Mutations in a minibinder against bacterial quercetin 2,3-dioxygenase

The surface that the binder covers on bacterial quercetin 2,3-dioxygenase combines a helical patch of aromatic and aliphatic side chains with a neighbouring loop that offers backbone groups and polar side chains. The 73-residue minibinder lays its first helix across both, while its third helix reaches the polar end of the loop. All structures and outcomes here are computed predictions, with nothing measured in a laboratory.

Target sequence: MKKKENDIRPIILEAGEGRTYRCGNMTAIFKADEQETDEKYSVSEWWLEPNSMGPGAHQHQDNDEVFYVLEGCCSFLIGDQWTEADKGTFLRIPAKTMHDFANRTDQKTGILNFYIPGGFERNMPAIVKWFKDNPNS

Starting binder sequence: SFVYRLYQRAAFQYLDMVNSGLDEPVTPELAEEVKEAYEAVEAVPMDDEAGMRKAFARYSEVLNRFYEMIDAQ

Structure prediction before any mutation:
Amino acid sequence: MKKKENDIRPIILEAGEGRTYRCGNMTAIFKADEQETDEKYSVSEWWLEPNSMGPGAHQHQDNDEVFYVLEGCCSFLIGDQWTEADKGTFLRIPAKTMHDFANRTDQKTGILNFYIPGGFERNMPAIVKWFKDNPNS
Amino acid sequence: SFVYRLYQRAAFQYLDMVNSGLDEPVTPELAEEVKEAYEAVEAVPMDDEAGMRKAFARYSEVLNRFYEMIDAQ
Repeated sequence: MKKKENDIRPIILEAGEGRTYRCGNMTAIFKADEQETDEKYSVSEWWLEPNSMGPGAHQHQDNDEVFYVLEGCCSFLIGDQWTEADKGTFLRIPAKTMHDFANRTDQKTGILNFYIPGGFERNMPAIVKWFKDNPNS
Repeated sequence: SFVYRLYQRAAFQYLDMVNSGLDEPVTPELAEEVKEAYEAVEAVPMDDEAGMRKAFARYSEVLNRFYEMIDAQ
């Protein structure tokens, strides 16, 4: 039932469940892809090993991002300023805003992400492949 | 390394551009220019910091023009 299955359905996942992508020292776990939210948003967790860098400074033309720090302390670049964000910190980064994140601590860091509108997951196969092809880091 | 980090930034920015679906009649030529600039970044040896700075600066300039053109649509 194609149309019914793409429409509104509840999503319930236990801790750690989701589509897992290993990206060097980052692990992404997608909780909701755009197809599951009527293309309204995508939801993922990002887990960074100690003293590891994120994706690098970038911006999205049409997408807002919301972050919530699940564990540890995550460093965020917003515009040209780095900010340290402890567990429980909420961040909203509008489209066309330069951003990045990193784990500058000796503990694992986890963040929750909403990508609005959805679709970041379309990049994940290529990102995983890039890290496999470029392991020096 | 510094060179590796710039390559990673370029690669992920380029992946995001390609997957964005922002194709327009005015942008196909500029999209090709971005691709060529990205390929120049990709070709820089990992021990060539000066080459990477130059290639990444050119890539960033072209990518910014691409998005400015999209915004003007």

Each trial makes one mutation in the current lead, the best design up to that point, and is judged against it.

Trial 1 makes D71E in helix 3, where the binder's Asp71 hydrogen-bonds to target Gln61 and forms a salt bridge with target Lys96. With D71E, the binder is predicted to hold the target about as firmly. Glu71 keeps both interactions, although binder Leu22 loses contact with Gln61. The flexible partners apparently accommodate either length of acid. Asp71 stays.

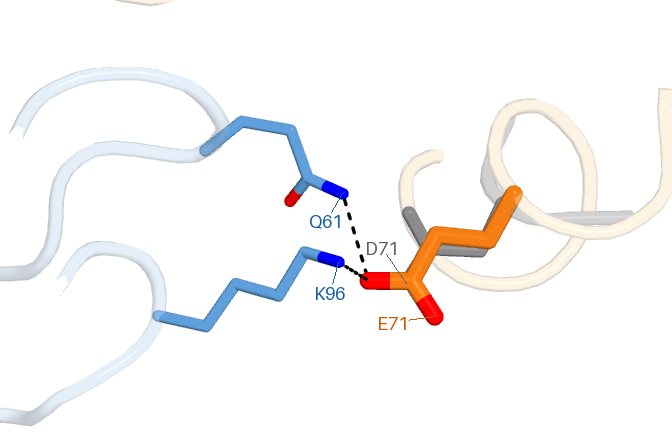
D71E beside target Gln61 and Lys96, with the old side chain in gray, the new one in orange and target residues in blue. Dashes in these pictures mark polar contacts in a single prediction; only those that persist from model to model count as bonds in the text.

Trial 2 makes R9Q in helix 1, where Arg9 lies against Gly56 and Ala57 of the target loop. The prediction reads as a probable gain in affinity. Gln9 keeps those contacts and adds a hydrogen bond to the Ala57 backbone, while binder Phe12 loses contact with target Trp130. The shorter, neutral amide seems better placed to pair with the loop's main chain. R9Q is carried forward.

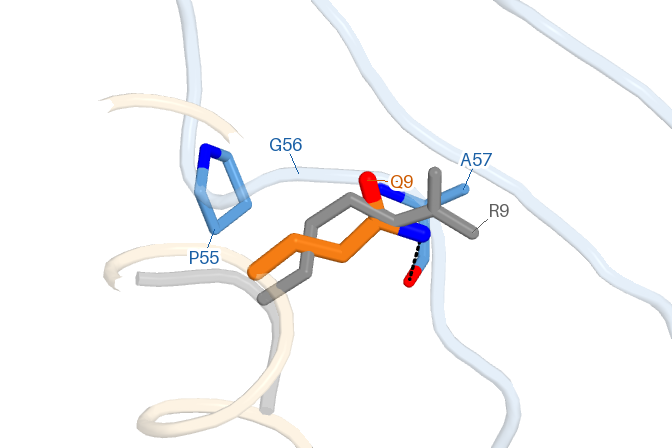
R9Q with target Pro55, Gly56 and Ala57.

Trial 3 introduces P25R in the loop after helix 1, where Pro25 has no lasting contact with the target. The change is predicted to help binding. Arg25 forms a salt bridge with target Asp62, and this new charge pair is the likeliest reason. Among other shifts, binder Tyr67 meets target Gln59, and binder Gln13 moves its hydrogen bond from the backbone of target Ala57 to that of Gln59. P25R joins the current lead.

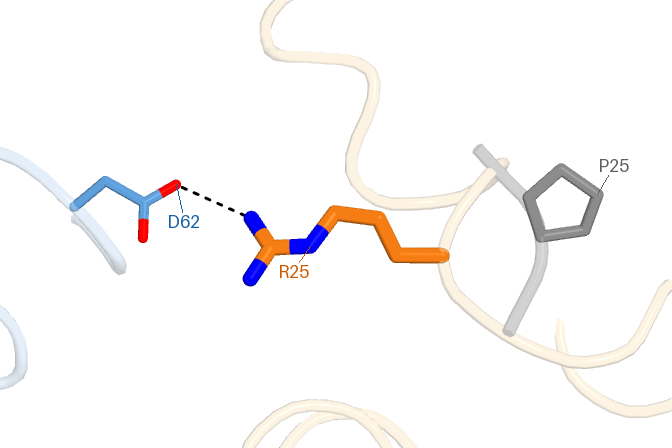
P25R with target Asp62.

Trial 4 tests A11I in helix 1, where the small Ala11 rests against target Trp130. Predicted affinity goes down. Ile11 still touches Trp130, but binder Arg5 and Gln8 lose hydrogen bonds to the backbone of target Gly54 and Pro55, respectively. New contacts with target Met26 and Tyr115 appear elsewhere. The branched side chain may be too bulky here, nudging the helix out of its seat. Ala11 is retained.

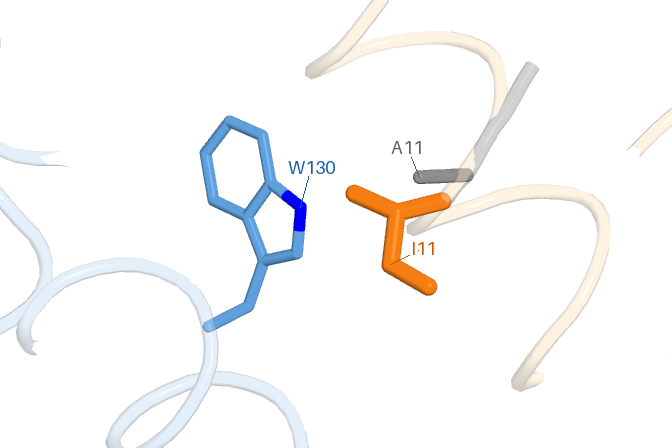
A11I with target Trp130.

Trial 5 places S1Y at the binder's N-terminus, where Ser1 makes no consistent target contact. By the model's reckoning, the variant is a much weaker binder than the current lead. Tyr1 only grazes target Met53, and binder Phe12 regains contact with target Trp130. These small differences do not explain so large a loss. Ser1 stays.

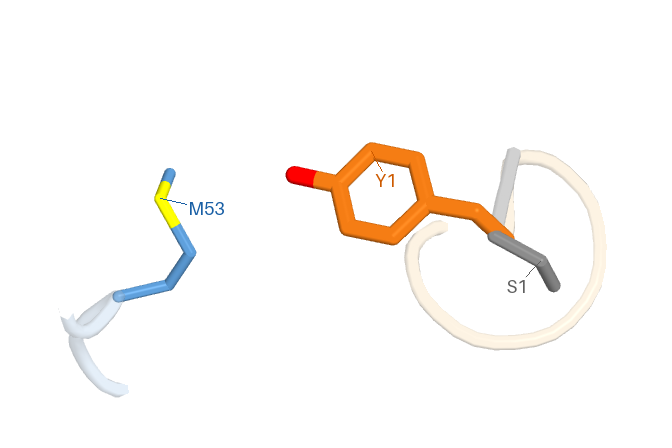
S1Y with target Met53.

Trial 6 makes Y38W in helix 2, where Tyr38 just brushes target Trp130. The modelled variant likely binds more loosely than the current lead. Trp38 has no settled contact with the target, although helix 1 picks up some, including a hydrogen bond from binder Tyr7 to target Asn134. The larger ring may disturb packing between the binder's own helices, but the contacts give no clear cause. Tyr38 is kept.

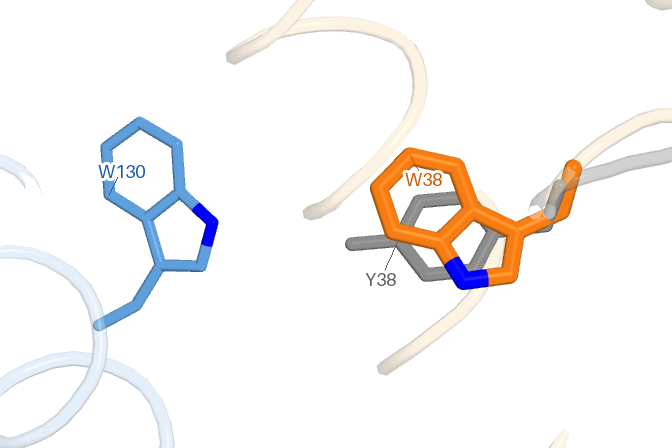
Y38W with target Trp130.

Trial 7 introduces Y7K in helix 1, where Tyr7 leans on target Trp130 and Asn134. With Y7K, the binder is predicted to hold the target more firmly. Lys7 makes only a glancing contact with Trp130. Binder Leu15 regains target Ile127, while binder Arg5 and Gln8 lose their hydrogen bonds to target Gly54 and Pro55. Removing the ring may ease crowding near Trp130, though the contacts alone do not account for the gain. Y7K is carried forward.

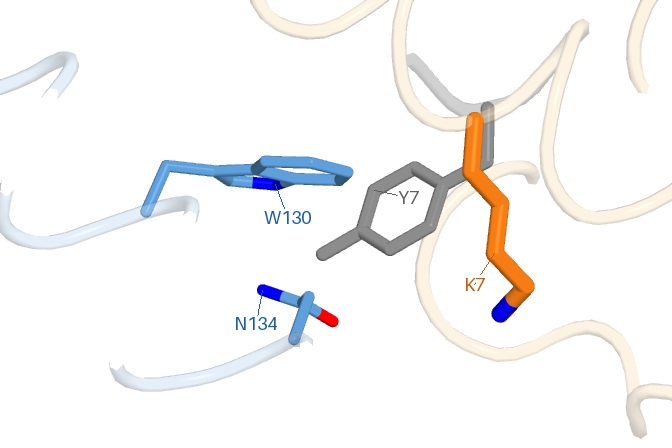
Y7K with target Trp130 and Asn134.

Trial 8 tests F12R in the middle of helix 1, where Phe12 sits among target Met26, Pro55, Ile127 and Phe131. The computed result points to a large loss in affinity. The variant cannot be placed reliably on the target, so its contacts are unknown. Arginine would put a charge into a nonpolar pocket, probably with little to repay the cost of shedding its water. Phe12 stays.

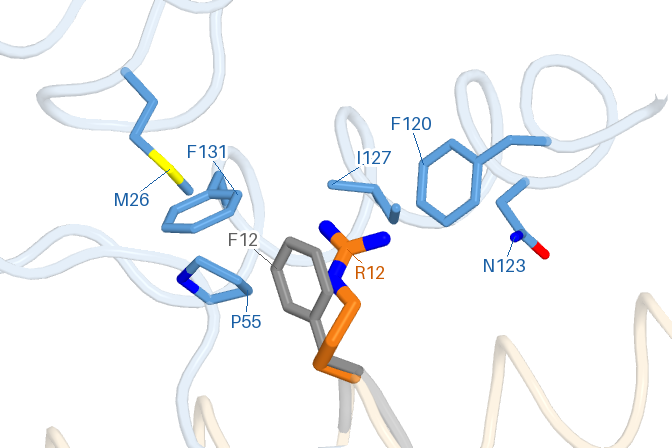
F12R laid onto the earlier design's pose, with target Met26, Pro55, Phe120, Asn123, Ile127 and Phe131.

Trial 9 makes F12M, replacing the same ring in the same nonpolar pocket. The change is predicted to be roughly neutral for binding. Met12 keeps target Pro55, Ile127 and Phe131 and exchanges Met26 for Trp130. Taken with the arginine result, this suggests that the pocket needs hydrophobic bulk, which need not be aromatic. The current lead keeps Phe12.

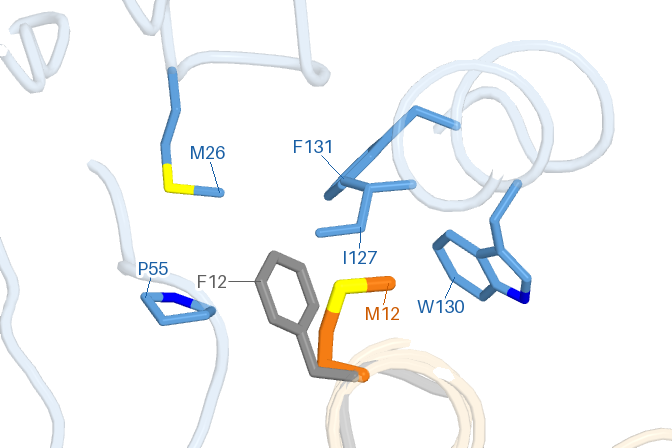
F12M with target Met26, Pro55, Ile127, Trp130 and Phe131.

Trial 10 introduces R5M near the start of helix 1, where Arg5 lies along target Met53. Predicted affinity is essentially flat. Met5 touches the same residue, and no other contact changes. The interaction probably relies on the hydrocarbon part of the side chain, with the charge contributing little. Arg5 remains.

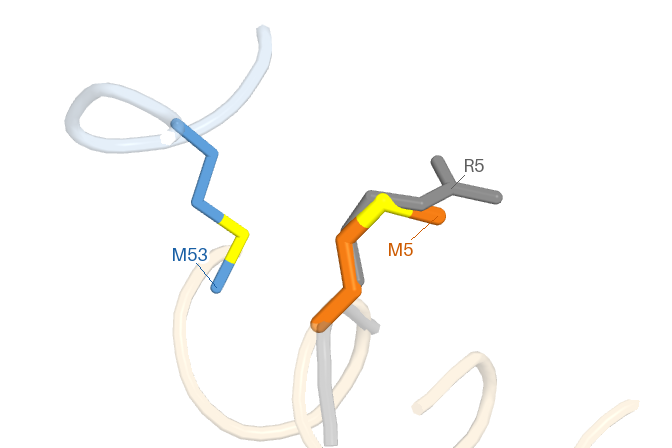
R5M with target Met53.

Trial 11 tests Y4S in helix 1. Tyr4 contacts target Met53, Trp130, Asn134, Pro135 and Asn136, and hydrogen-bonds to the Asn134 backbone. The model rates the variant a weaker binder than the current lead. Ser4 only skims target Asn136 and Ser137, and the hydrogen bond is gone. Serine retains a hydroxyl but appears to lack the reach and broad surface that the ring supplies. Tyr4 is retained.

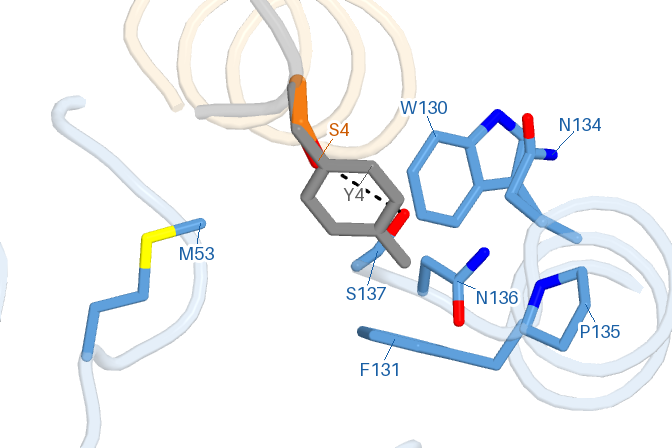
Y4S with target Met53, Trp130, Phe131 and Asn134 through Ser137.

Trial 12 makes Q9W in helix 1, where Gln9 rests on target Gly56 and Ala57 and bonds to the Ala57 backbone. The variant is expected to bind far more loosely than the current lead. Trp9 touches both residues but loses the hydrogen bond, and binder Gln13 switches from target Ala57 to Gln59. A large, rigid ring probably fits poorly against a stretch of backbone that suits a slim amide. Gln9 stays.

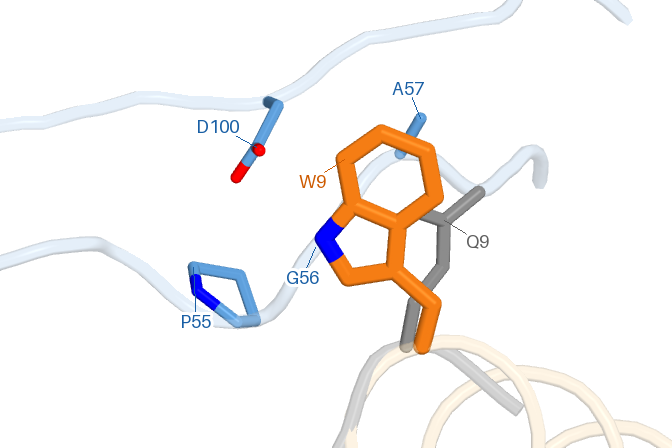
Q9W with target Pro55, Gly56, Ala57 and Asp100.

Trial 13 introduces R5K, again altering the helix 1 arginine that contacts target Met53. With R5K, the modelled binder holds the target about as firmly. Lys5 preserves that contact. Arginine, methionine and lysine all offer a long, flexible chain, which seems sufficient here whatever its tip. The current lead is unchanged.

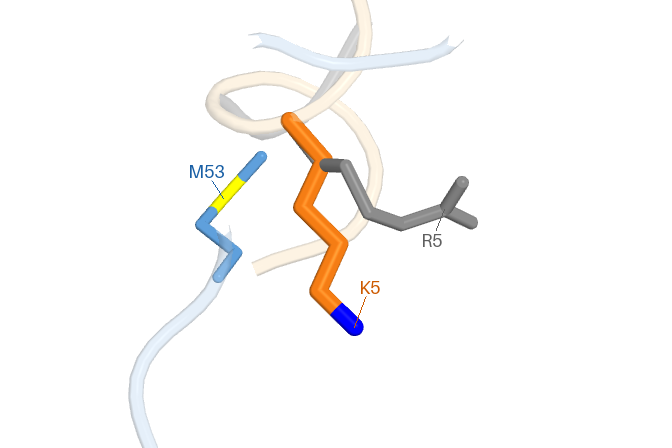
R5K with target Met53.

Trial 14 tests N19Y at the end of helix 1, where Asn19 touches and hydrogen-bonds to target Asn123. The prediction suggests no real difference in affinity. Tyr19 spreads over target Arg122, Asn123 and Ala126, and a backbone hydrogen bond with Arg122 replaces the bond to Asn123. The new interactions may roughly balance the one given up. Asn19 is kept.

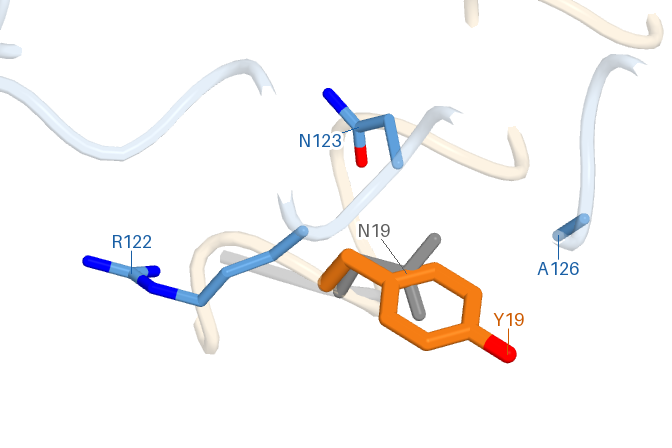
N19Y with target Arg122, Asn123 and Ala126.

Trial 15 makes Q9Y, replacing the helix 1 glutamine that contacts target Gly56 and bonds to the backbone of target Ala57. The change is predicted to hurt binding. Tyr9 lies against target Pro55 and Gly56 and leaves Ala57, while binder Gln13 again moves to target Gln59. Arginine, tryptophan and tyrosine all lack glutamine's backbone bond and all fare worse, which supports a role for that bond. Gln9 remains.

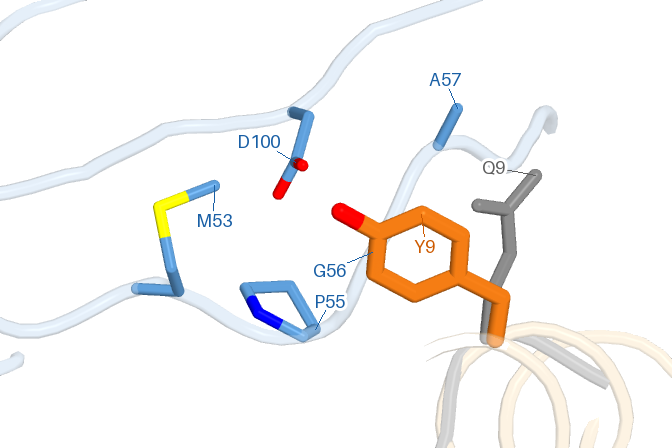
Q9Y with target Met53, Pro55, Gly56, Ala57 and Asp100.

Trial 16 introduces I70H in helix 3, where Ile70 sits against target Gln61. Computed affinity stays about level. His70 makes the same contact, with no changes elsewhere. This polar edge of the site seems to accept an aliphatic side chain or a polar ring equally well. Ile70 stays.

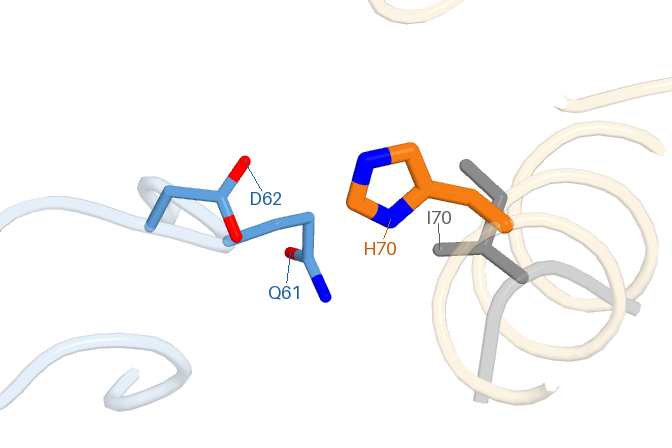
I70H with target Gln61 and Asp62.

Trial 17 tests E42Q in helix 2, where Glu42 hydrogen-bonds to target Trp130. By the model's reckoning, the variant is a stronger binder than the current lead. Gln42 keeps the hydrogen bond, and binder Lys7 now rests more fully on Trp130. A neutral amide can accept a bond from the indole much as a carboxylate does, probably at a lower cost of removal from water. E42Q is carried forward.

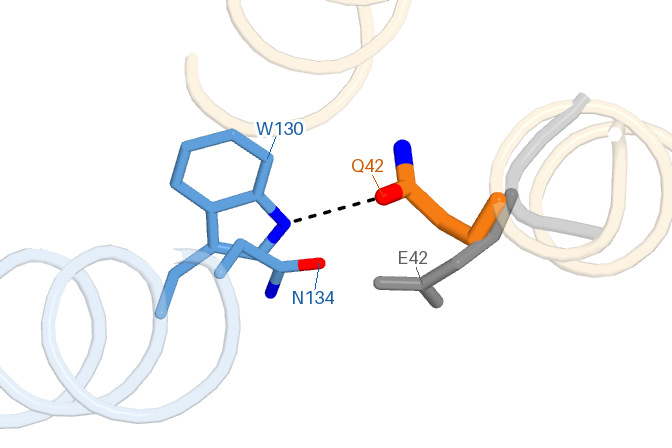
E42Q with target Trp130 and Asn134.

The best design overall carries R9Q, P25R, Y7K and E42Q. It is predicted to bind far better than the starting design, and its interface is modelled with confidence.

Final binder sequence: SFVYRLKQQAAFQYLDMVNSGLDERVTPELAEEVKEAYEAVQAVPMDDEAGMRKAFARYSEVLNRFYEMIDAQ

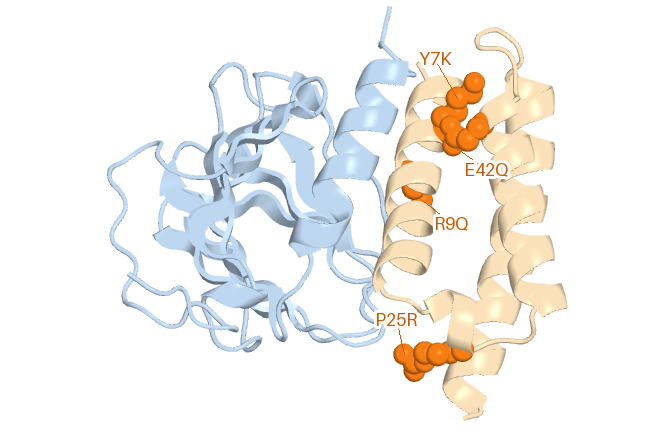
The whole final complex, with the target in pale blue, the binder in pale orange and the side chains that differ from the start as orange spheres.

The predictions favor a binder whose first helix carries most of the interface. Position 12 needs a sizeable hydrophobic side chain, phenylalanine or methionine, for the pocket formed by target Pro55, Ile127 and Phe131. Position 4 suits a tyrosine that spans target Trp130 and the loop beyond it, and position 9 suits a glutamine that bonds to the backbone of target Ala57. Around target Trp130, the favored binder residues are a small alanine at 11, lysine over tyrosine at 7, and neutral glutamine over glutamate at 42. Binder Gln8, Gln13 and Asp16 supply further hydrogen bonds, although no trial tests them directly.

At the polar edge, the predictions favor complementary charges, with binder Arg25 facing target Asp62 and either acid at binder position 71 facing target Lys96. Binder positions 5, 19 and 70 tolerate the substitutions tried, each of which keeps contact with the same part of the target. The changes to avoid in the binder are arginine in the pocket at 12, aromatic rings at 9, added bulk at 1, 11 or 38, and a short side chain at 4.